Client: What surface of the target does this nanobody cover?

Consultant: It covers an exposed strand edge and the neighbouring loops of a Rieske domain-containing protein from Thermoplasmatales. The structures and binding effects I describe are computed rather than measured, and may be mistaken.

Client: The target sequence is: MTWRKILGIKALENSGNHVSINLGDGKVVFITKQNGKLYGINGICSHLKCILGNVSEDGKHVICPCHNAKFELDTGKMVEPPFIAPQTPMEKYTLETYNLREEGNFIEIEE

The starting nanobody is: EVQLVESGGGVVQPGGSLRLSCAASGFTGSILIMYWYRQAAGIERELIASIFYNGFAQYVDSVKGRFTISRDNSENTMYLQMNSLRAEDTGLYYCASYGIIGNIIIGGYPKYWGQGTLVTVSS

Computed backbone of the complex, before any changes:
Amino acid sequence: MTWRKILGIKALENSGNHVSINLGDGKVVFITKQNGKLYGINGICSHLKCILGNVSEDGKHVICPCHNAKFELDTGKMVEPPFIAPQTPMEKYTLETYNLREEGNFIEIEE
Amino acid sequence: EVQLVESGGGVVQPGGSLRLSCAASGFTGSILIMYWYRQAAGIERELIASIFYNGFAQYVDSVKGRFTISRDNSENTMYLQMNSLRAEDTGLYYCASYGIIGNIIIGGYPKYWGQGTLVTVSS
């Protein structure tokens, strides 16, 4: 169980408190800070692999830009399907979540 | 500096086939995911297929089984093989990609777009 530095805190703030980070090996994490809490979620939408980039106005969901699928930040569960409705049940689209922490001037991800 | 250039569009009868290409240049690293969009007259652009750098592909239901997306990473080129074409496939086809700053990926709508290549399916 290790923690990996992935982003400076100032870089997150300068990006409007949300950003997607290429971790390598095909992994992308979407990072956001909402009401003082850090969230990390798979940054690749499970529907058509669009890169996540926006948090909903309520600060609790991330919205895929391509077909508006909506996911809970804290669980990764799809709560609104894409407007092009898939044949597959919504629970198969759940996105992985990650533990993040602030350590010094950096954000770290638990691996 | 970054450019995406589509080619391969044309006029084809229903049931016919076309192969589209998208040549990418000016990127400063691996392109993690590339996209095909299409736009019929009077309609917003719609994403129809995506392909991950390792060849994993996804499709909207309306094209699944008829279209095949592929990529050649050594040439930075993406392809769309379109078979069993229908009148509703008529439109302007775009390739697209996201923006990159170091390890930061700019999510949301794709930042880079080609000019489009026209596909006309007419009887």

Numbering runs sequentially along each chain, with no antibody scheme. Mutations are always in the binder, made on the best design so far, the parent sequence. Can a variant with Y to V at position 35, Y to H at 53 and G to M at 107 out-bind it?

Consultant: No, it is predicted to fall far short. In the parent, Y35 hydrogen-bonds to the backbone of target K49 and rests on target C50, Y53 meets target G26, and G107 grazes a loop. The variant has no reliable pose, so lost Y35 bonding is only one possible cause.

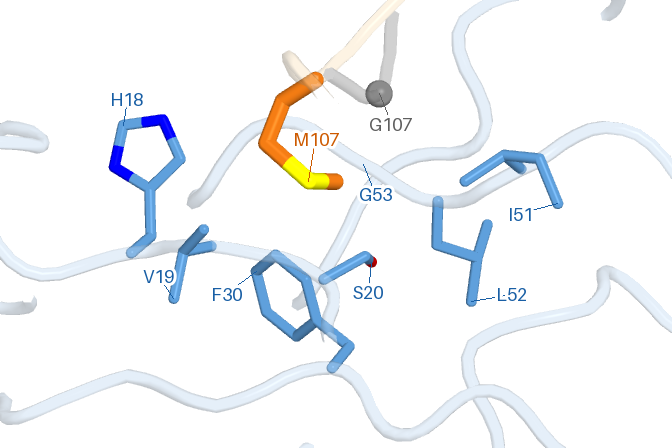
G to M at position 107 near target I51, L52 and G53, with the old residue gray, the new one orange and the target's residues blue. Here and below, any dashes link polar atoms that lie close in one sampled model; the description keeps to bonds found in a majority of the models.

Client: Is the binder improved by I to Y at position 104 and I to T at 105?

Consultant: It appears not; predicted binding worsens. I104 lies against target V19 and I21, while I105 pairs backbones with target S20 and contacts target N22, V28 and I51. The new placement is uncertain, but more polar side chains may suit this largely greasy patch poorly.

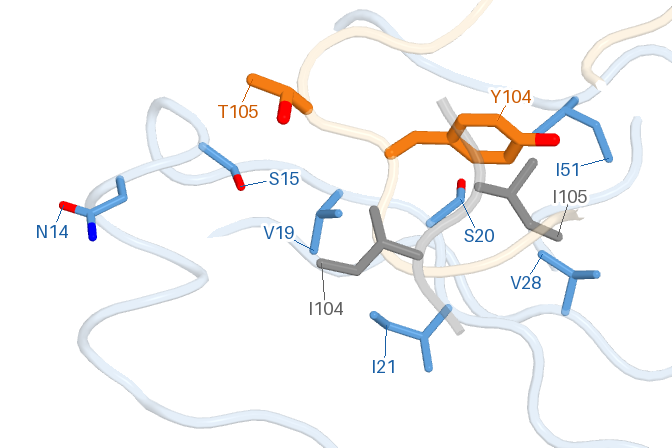
I to Y at position 104 and I to T at 105, overlaid on the parent's pose near target V19, S20 and I21.

Client: In which direction do F to L at position 52, F to W at 56 and Q to A at 58 push binding?

Consultant: Upward, in the prediction, so this becomes the parent sequence. L52 keeps the contact with target I44 and adds target K49, perhaps because leucine fits along lysine's hydrocarbon stem. W56 only brushes that lysine, and A58 still meets target L48 and K49. Elsewhere, N103 gains contacts with target I6 and I21, while G108 loses its backbone bond to target I51. No single mutation can take the credit.

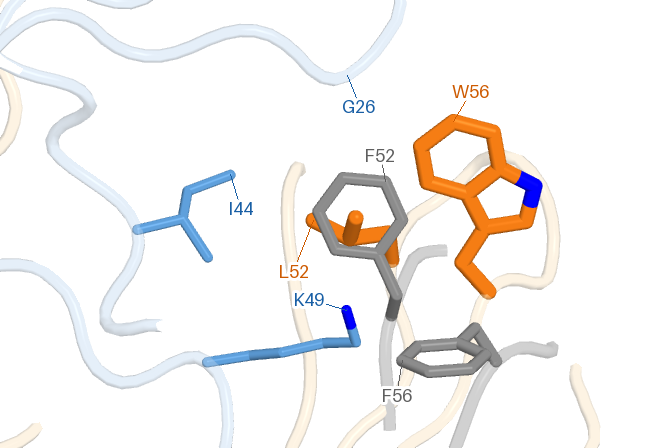
F to L at position 52 and F to W at 56, beside target G26, I44 and K49.

Client: Are L to Y at position 32 and A to L at 58 likely to strengthen binding?

Consultant: No, they are expected to weaken it greatly. L32 sits against target V28, and A58 against target L48 and K49. Either replacement could crowd its site, though no dependable pose confirms that.

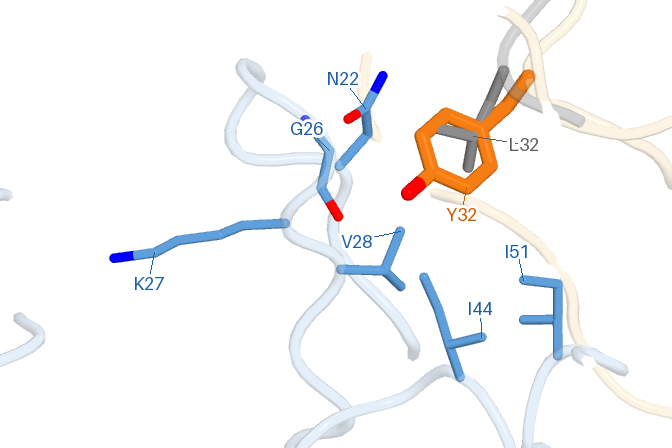
L to Y at position 32, near target N22, G26 and V28.

Client: Suppose someone swaps I to V at position 33, Y to F at 53 and I to R at 105. Is that an upgrade?

Consultant: No, a large predicted downgrade, with no settled placement. I33 touches target K49, and Y53 now hydrogen-bonds to the backbone of target D25 and G26. Phenylalanine lacks tyrosine's hydroxyl, and R105 would bring charge toward target V28 and I51; either might hurt.

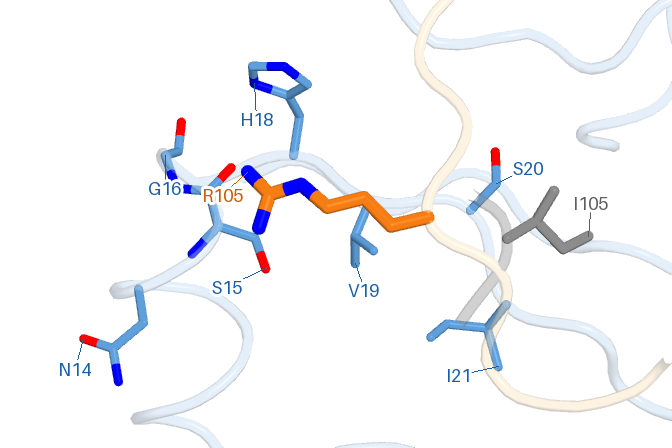
I to R at position 105, overlaid on the parent's pose near target H18, V19 and S20.

Client: Can the variant with W to Y at position 56 and Y to D at 98 out-bind the parent sequence?

Consultant: No, its computed binding falls far short. W56 contributes little contact, but Y98 leans on target I51 and bonds to its backbone. A carboxylate beside that hydrophobic residue is plausibly costly, although the variant's pose is unresolved.

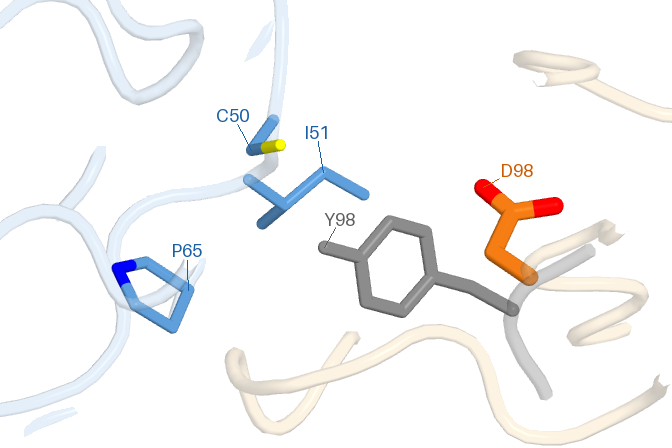
Y to D at position 98, near target C50, I51 and P65.

Client: Is the binder improved by A to D at position 58 and I to L at 106?

Consultant: It appears so in the prediction, and both carry forward. D58 keeps alanine's contacts with target L48 and K49 and adds a salt bridge to the lysine. S50 also gains contact with target K49, while L52 leaves target I44. Position 106 has no steady contact before or after, making the charge pair the likelier explanation.

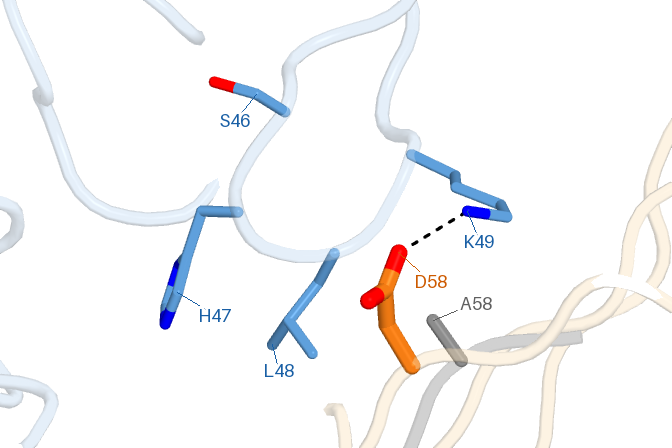
A to D at position 58, beside target H47, L48 and K49.

Client: Which way do N to V at position 103 and G to Q at 107 push binding?

Consultant: Upward, as modelled, giving a new parent sequence. V103 gives up asparagine's bond to the backbone of target I6, but still touches target I21 and pairs backbones with target N22. Where glycine grazes target I51, Q107 skims a wider patch including target H18, S20 and G53. These light contacts don't clearly explain the gain.

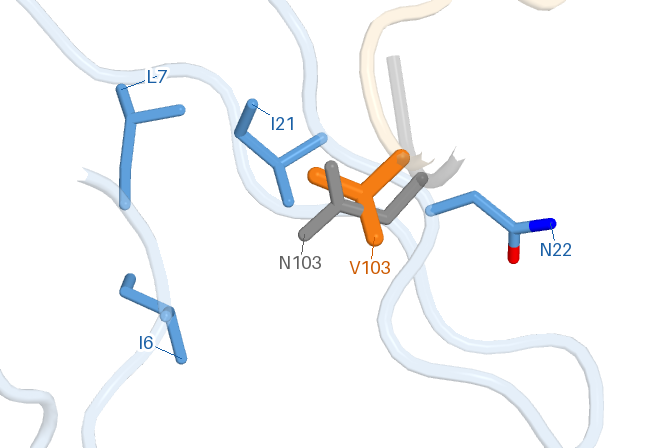
N to V at position 103, near target I6, I21 and N22.

Client: Are Y to P at position 98 and V to Y at 103 likely to strengthen binding?

Consultant: Yes, that is the prediction, and both are kept. P98 stays against target I51 without tyrosine's hydrogen bond. Y103 retains the backbone bond to target N22 but leaves target I21. Meanwhile Q107 settles onto target I51 and G53 and hydrogen-bonds to target N54, so the benefit may come indirectly, from how CDR3 sits.

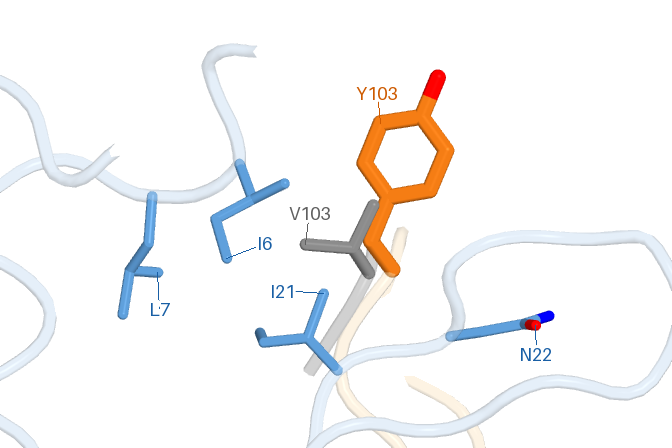
V to Y at position 103, near target L7, I21 and N22.

Client: Suppose we swap S to V at position 50 and I to W at 104. Is that an upgrade?

Consultant: No, a steep computed downgrade, with no trustworthy pose. Little S50 bonds to the backbone of target L48, and valine has no hydroxyl to offer. Tryptophan may also be too bulky where I104 meets target V19.

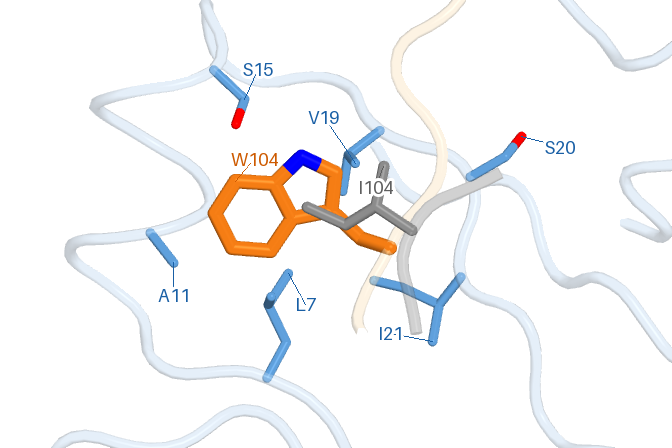
I to W at position 104, near target V19, S20 and I21.

Client: Can the variant with Q to S at position 107 and G to V at 108 out-bind the parent sequence?

Consultant: No, it ties in the prediction, so the parent stays. S107 loses glutamine's hold on target I51, G53 and N54, while V108 fits against target I51, G53 and P65, where glycine makes little contact. Other contacts shift, and Y35 loses its bond to target K49. New hydrophobic contact may offset the lost hydrogen bonds.

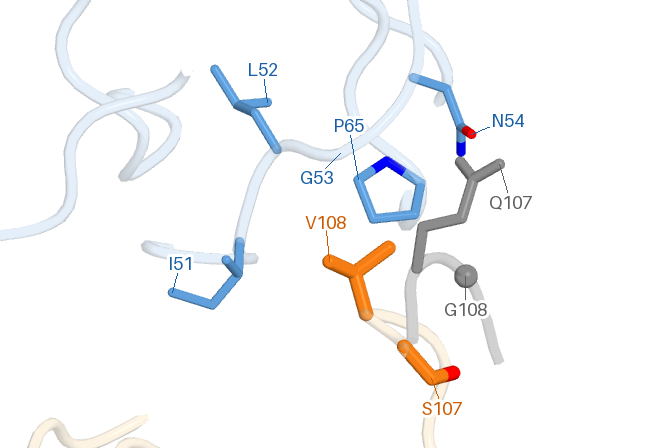
Q to S at position 107 and G to V at 108 near target I51, G53 and P65, with the parent overlaid on the new pose.

Client: Is the binder improved by Y to V at position 59 and Q to K at 107?

Consultant: It appears not; modelled binding worsens. Position 59 only brushes target L48 either way. K107 merely grazes target I51, losing glutamine's bonds to target G53 and N54. An amide, which both donates and accepts hydrogen bonds, may suit that loop better.

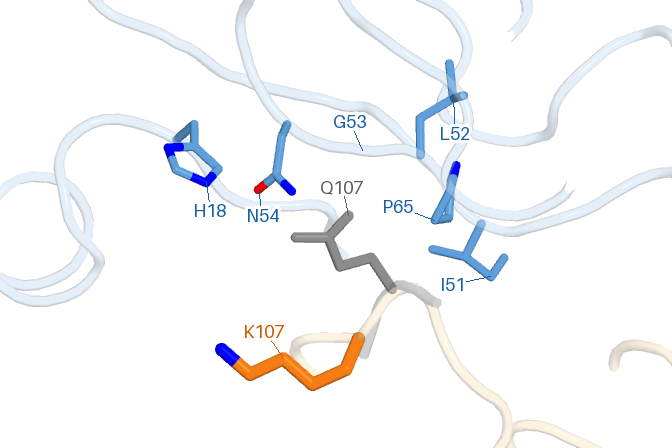
Q to K at position 107, near target I51, G53 and N54.

Client: In which direction does Y to F at both positions 35 and 103 push binding?

Consultant: Downward, by prediction. F103 preserves the backbone pairing with target N22. F35 lies against target K49 and C50 but loses the bond to the lysine's backbone. That points to the Y35 hydroxyl, without isolating it.

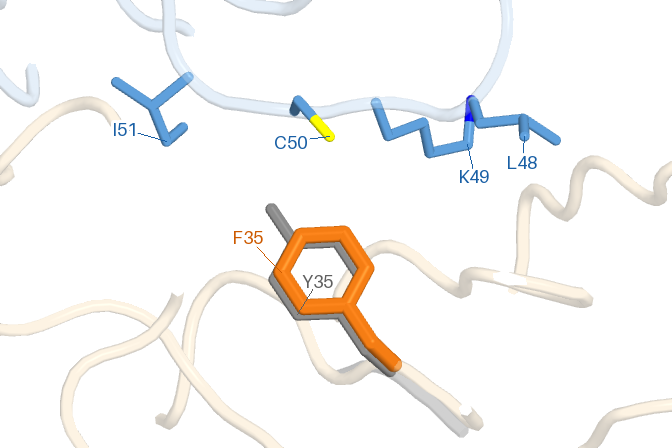
Y to F at position 35, beside target K49 and C50.

Client: Are S to R at position 50 and L to I at 52 likely to strengthen binding?

Consultant: No, they are predicted to weaken it sharply. S50 and L52 both touch target K49, and the serine bonds to target L48. No clear pose emerges, but arginine could crowd this spot and repel the lysine.

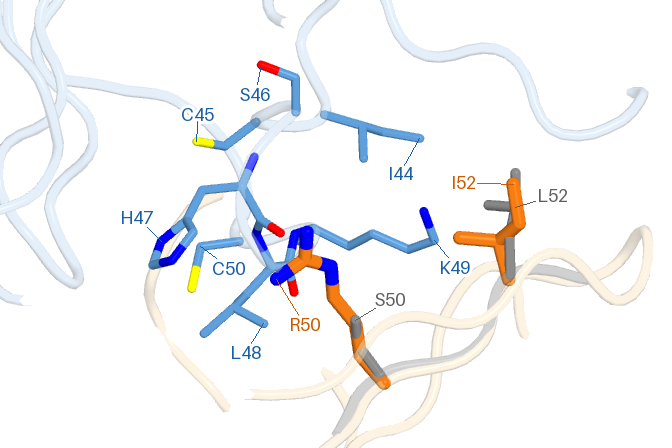
S to R at position 50 and L to I at 52, overlaid on the parent's pose near target L48 and K49.

Client: Suppose someone swaps A to Y at position 57, I to H at 104 and Q to M at 107. An upgrade?

Consultant: No, a large modelled downgrade. Position 57 still just skims target K49, and M107 loses glutamine's hydrogen bonds. H104 trades contact with target V19 for the backbone bond to target N22 that Y103 makes in the parent, while L106 replaces I105 opposite target S20. The strand pairing thus slips by one residue, which may contribute.

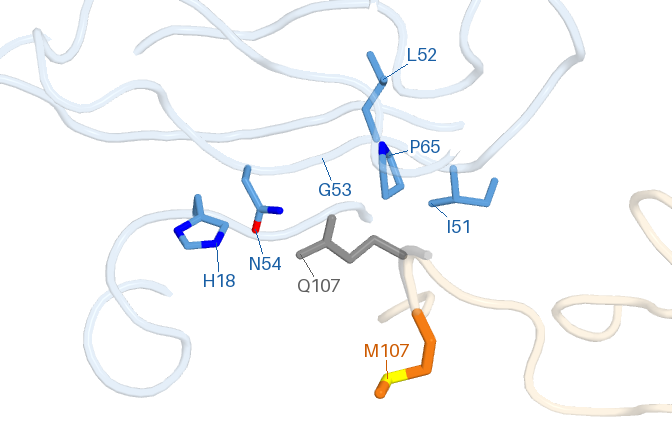
Q to M at position 107, near target I51, G53 and N54.

Client: Can a variant with D to Q at position 58, Y to N at 103 and Q to G at 107 out-bind the parent sequence?

Consultant: No, it is expected to fall short. Q58 hydrogen-bonds to target S46, H47 and K49, N103 regains target I6 and I21, and G108 bonds to target I51 again. Apparently these don't repay the losses, which include the salt bridge and the Q107 contacts.

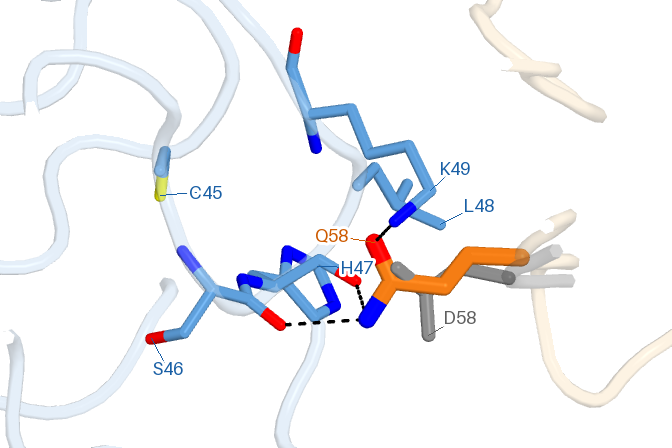
D to Q at position 58, beside target S46, H47 and K49.

Client: Is the binder improved by D to A at position 58 and G to D at 99?

Consultant: It appears not; computed binding worsens. A58 still touches target L48 and K49 but loses target H47 and the salt bridge. Position 99 has no steady target contact either way. The missing charge pair is a plausible cause, though replacing glycine could also disturb CDR3.

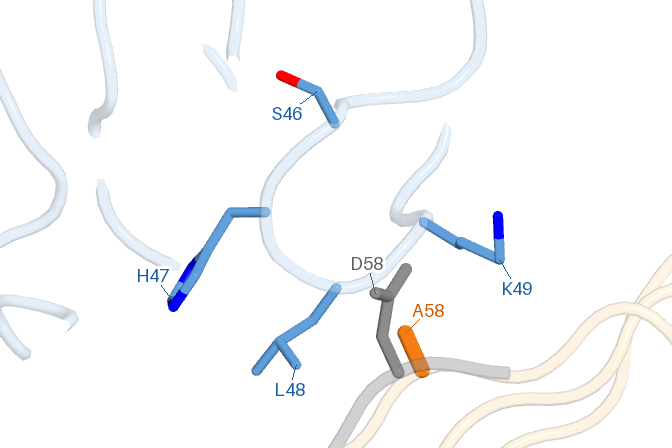
D to A at position 58, beside target H47, L48 and K49.

Client: Which way do Y to F at position 35 and L to W at 52 push binding?

Consultant: Far downward, as predicted, leaving no credible pose. Both parent residues lie against target K49. Phenylalanine removes a hydroxyl suited to bonding its backbone, and tryptophan may overfill the space beside it.

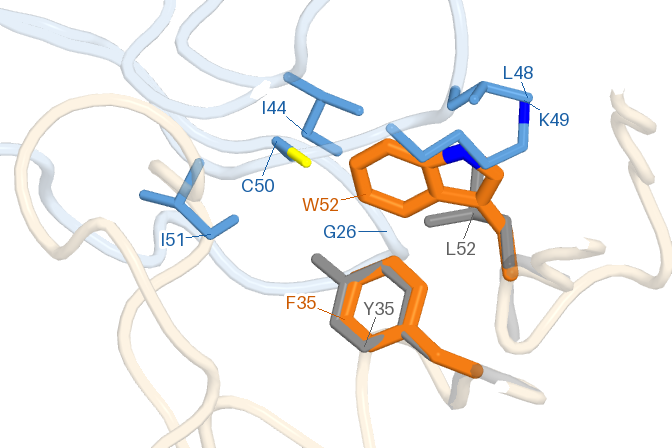
Y to F at position 35 and L to W at 52, overlaid on the parent's pose near target I44, K49 and C50.

Client: Are D to A at position 58 and Q to G at 107 likely to strengthen binding?

Consultant: No, the prediction is that they weaken it. The salt bridge to target K49 goes, along with the bonds to target G53 and N54. G108 recovers its backbone bond to target I51, seemingly too little to compensate.

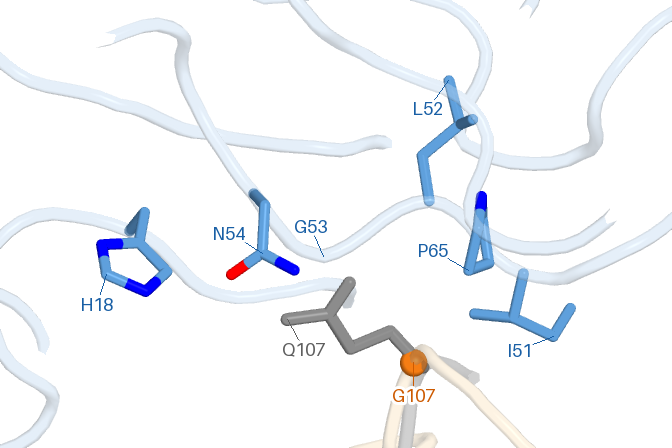
Q to G at position 107, near target I51, G53 and N54.

Client: Which design comes out best overall?

Consultant: The parent sequence carrying L52, W56, D58, P98, Y103, L106 and Q107. It is predicted to bind far better than the start, with a confidently modelled interface. Its sequence is: EVQLVESGGGVVQPGGSLRLSCAASGFTGSILIMYWYRQAAGIERELIASILYNGWADYVDSVKGRFTISRDNSENTMYLQMNSLRAEDTGLYYCASPGIIGYIILQGYPKYWGQGTLVTVSS

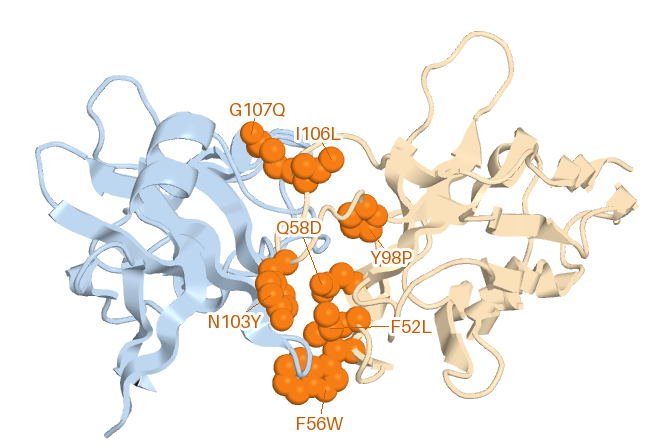
The final complex, with the target pale blue, the binder pale orange and side chains that differ from the start as orange spheres.

Client: So what does this target want from a binder?

Consultant: The predictions favor surrounding target K49, with aspartate at binder position 58 for its charge, I33 and L52 as nonpolar neighbours, and the hydroxyls of Y35 and S50 for the backbone of target K49 and L48. Along the strand edge, they favor backbone bonds from binder positions 103 and 105 to target N22 and S20. Position 103 accepts varied side chains, while 104 and 105 fare best as isoleucine. Near target I51, they favor P98, with glutamine at 107 reaching target G53 and N54, though S107 with V108 does about as well.

They disfavor stripping those hydroxyls, removing the charge at 58, putting very bulky residues at 50, 52 or 104, and placing charges at 98 or 105. Since every variant combines mutations, each single-position preference remains an inference.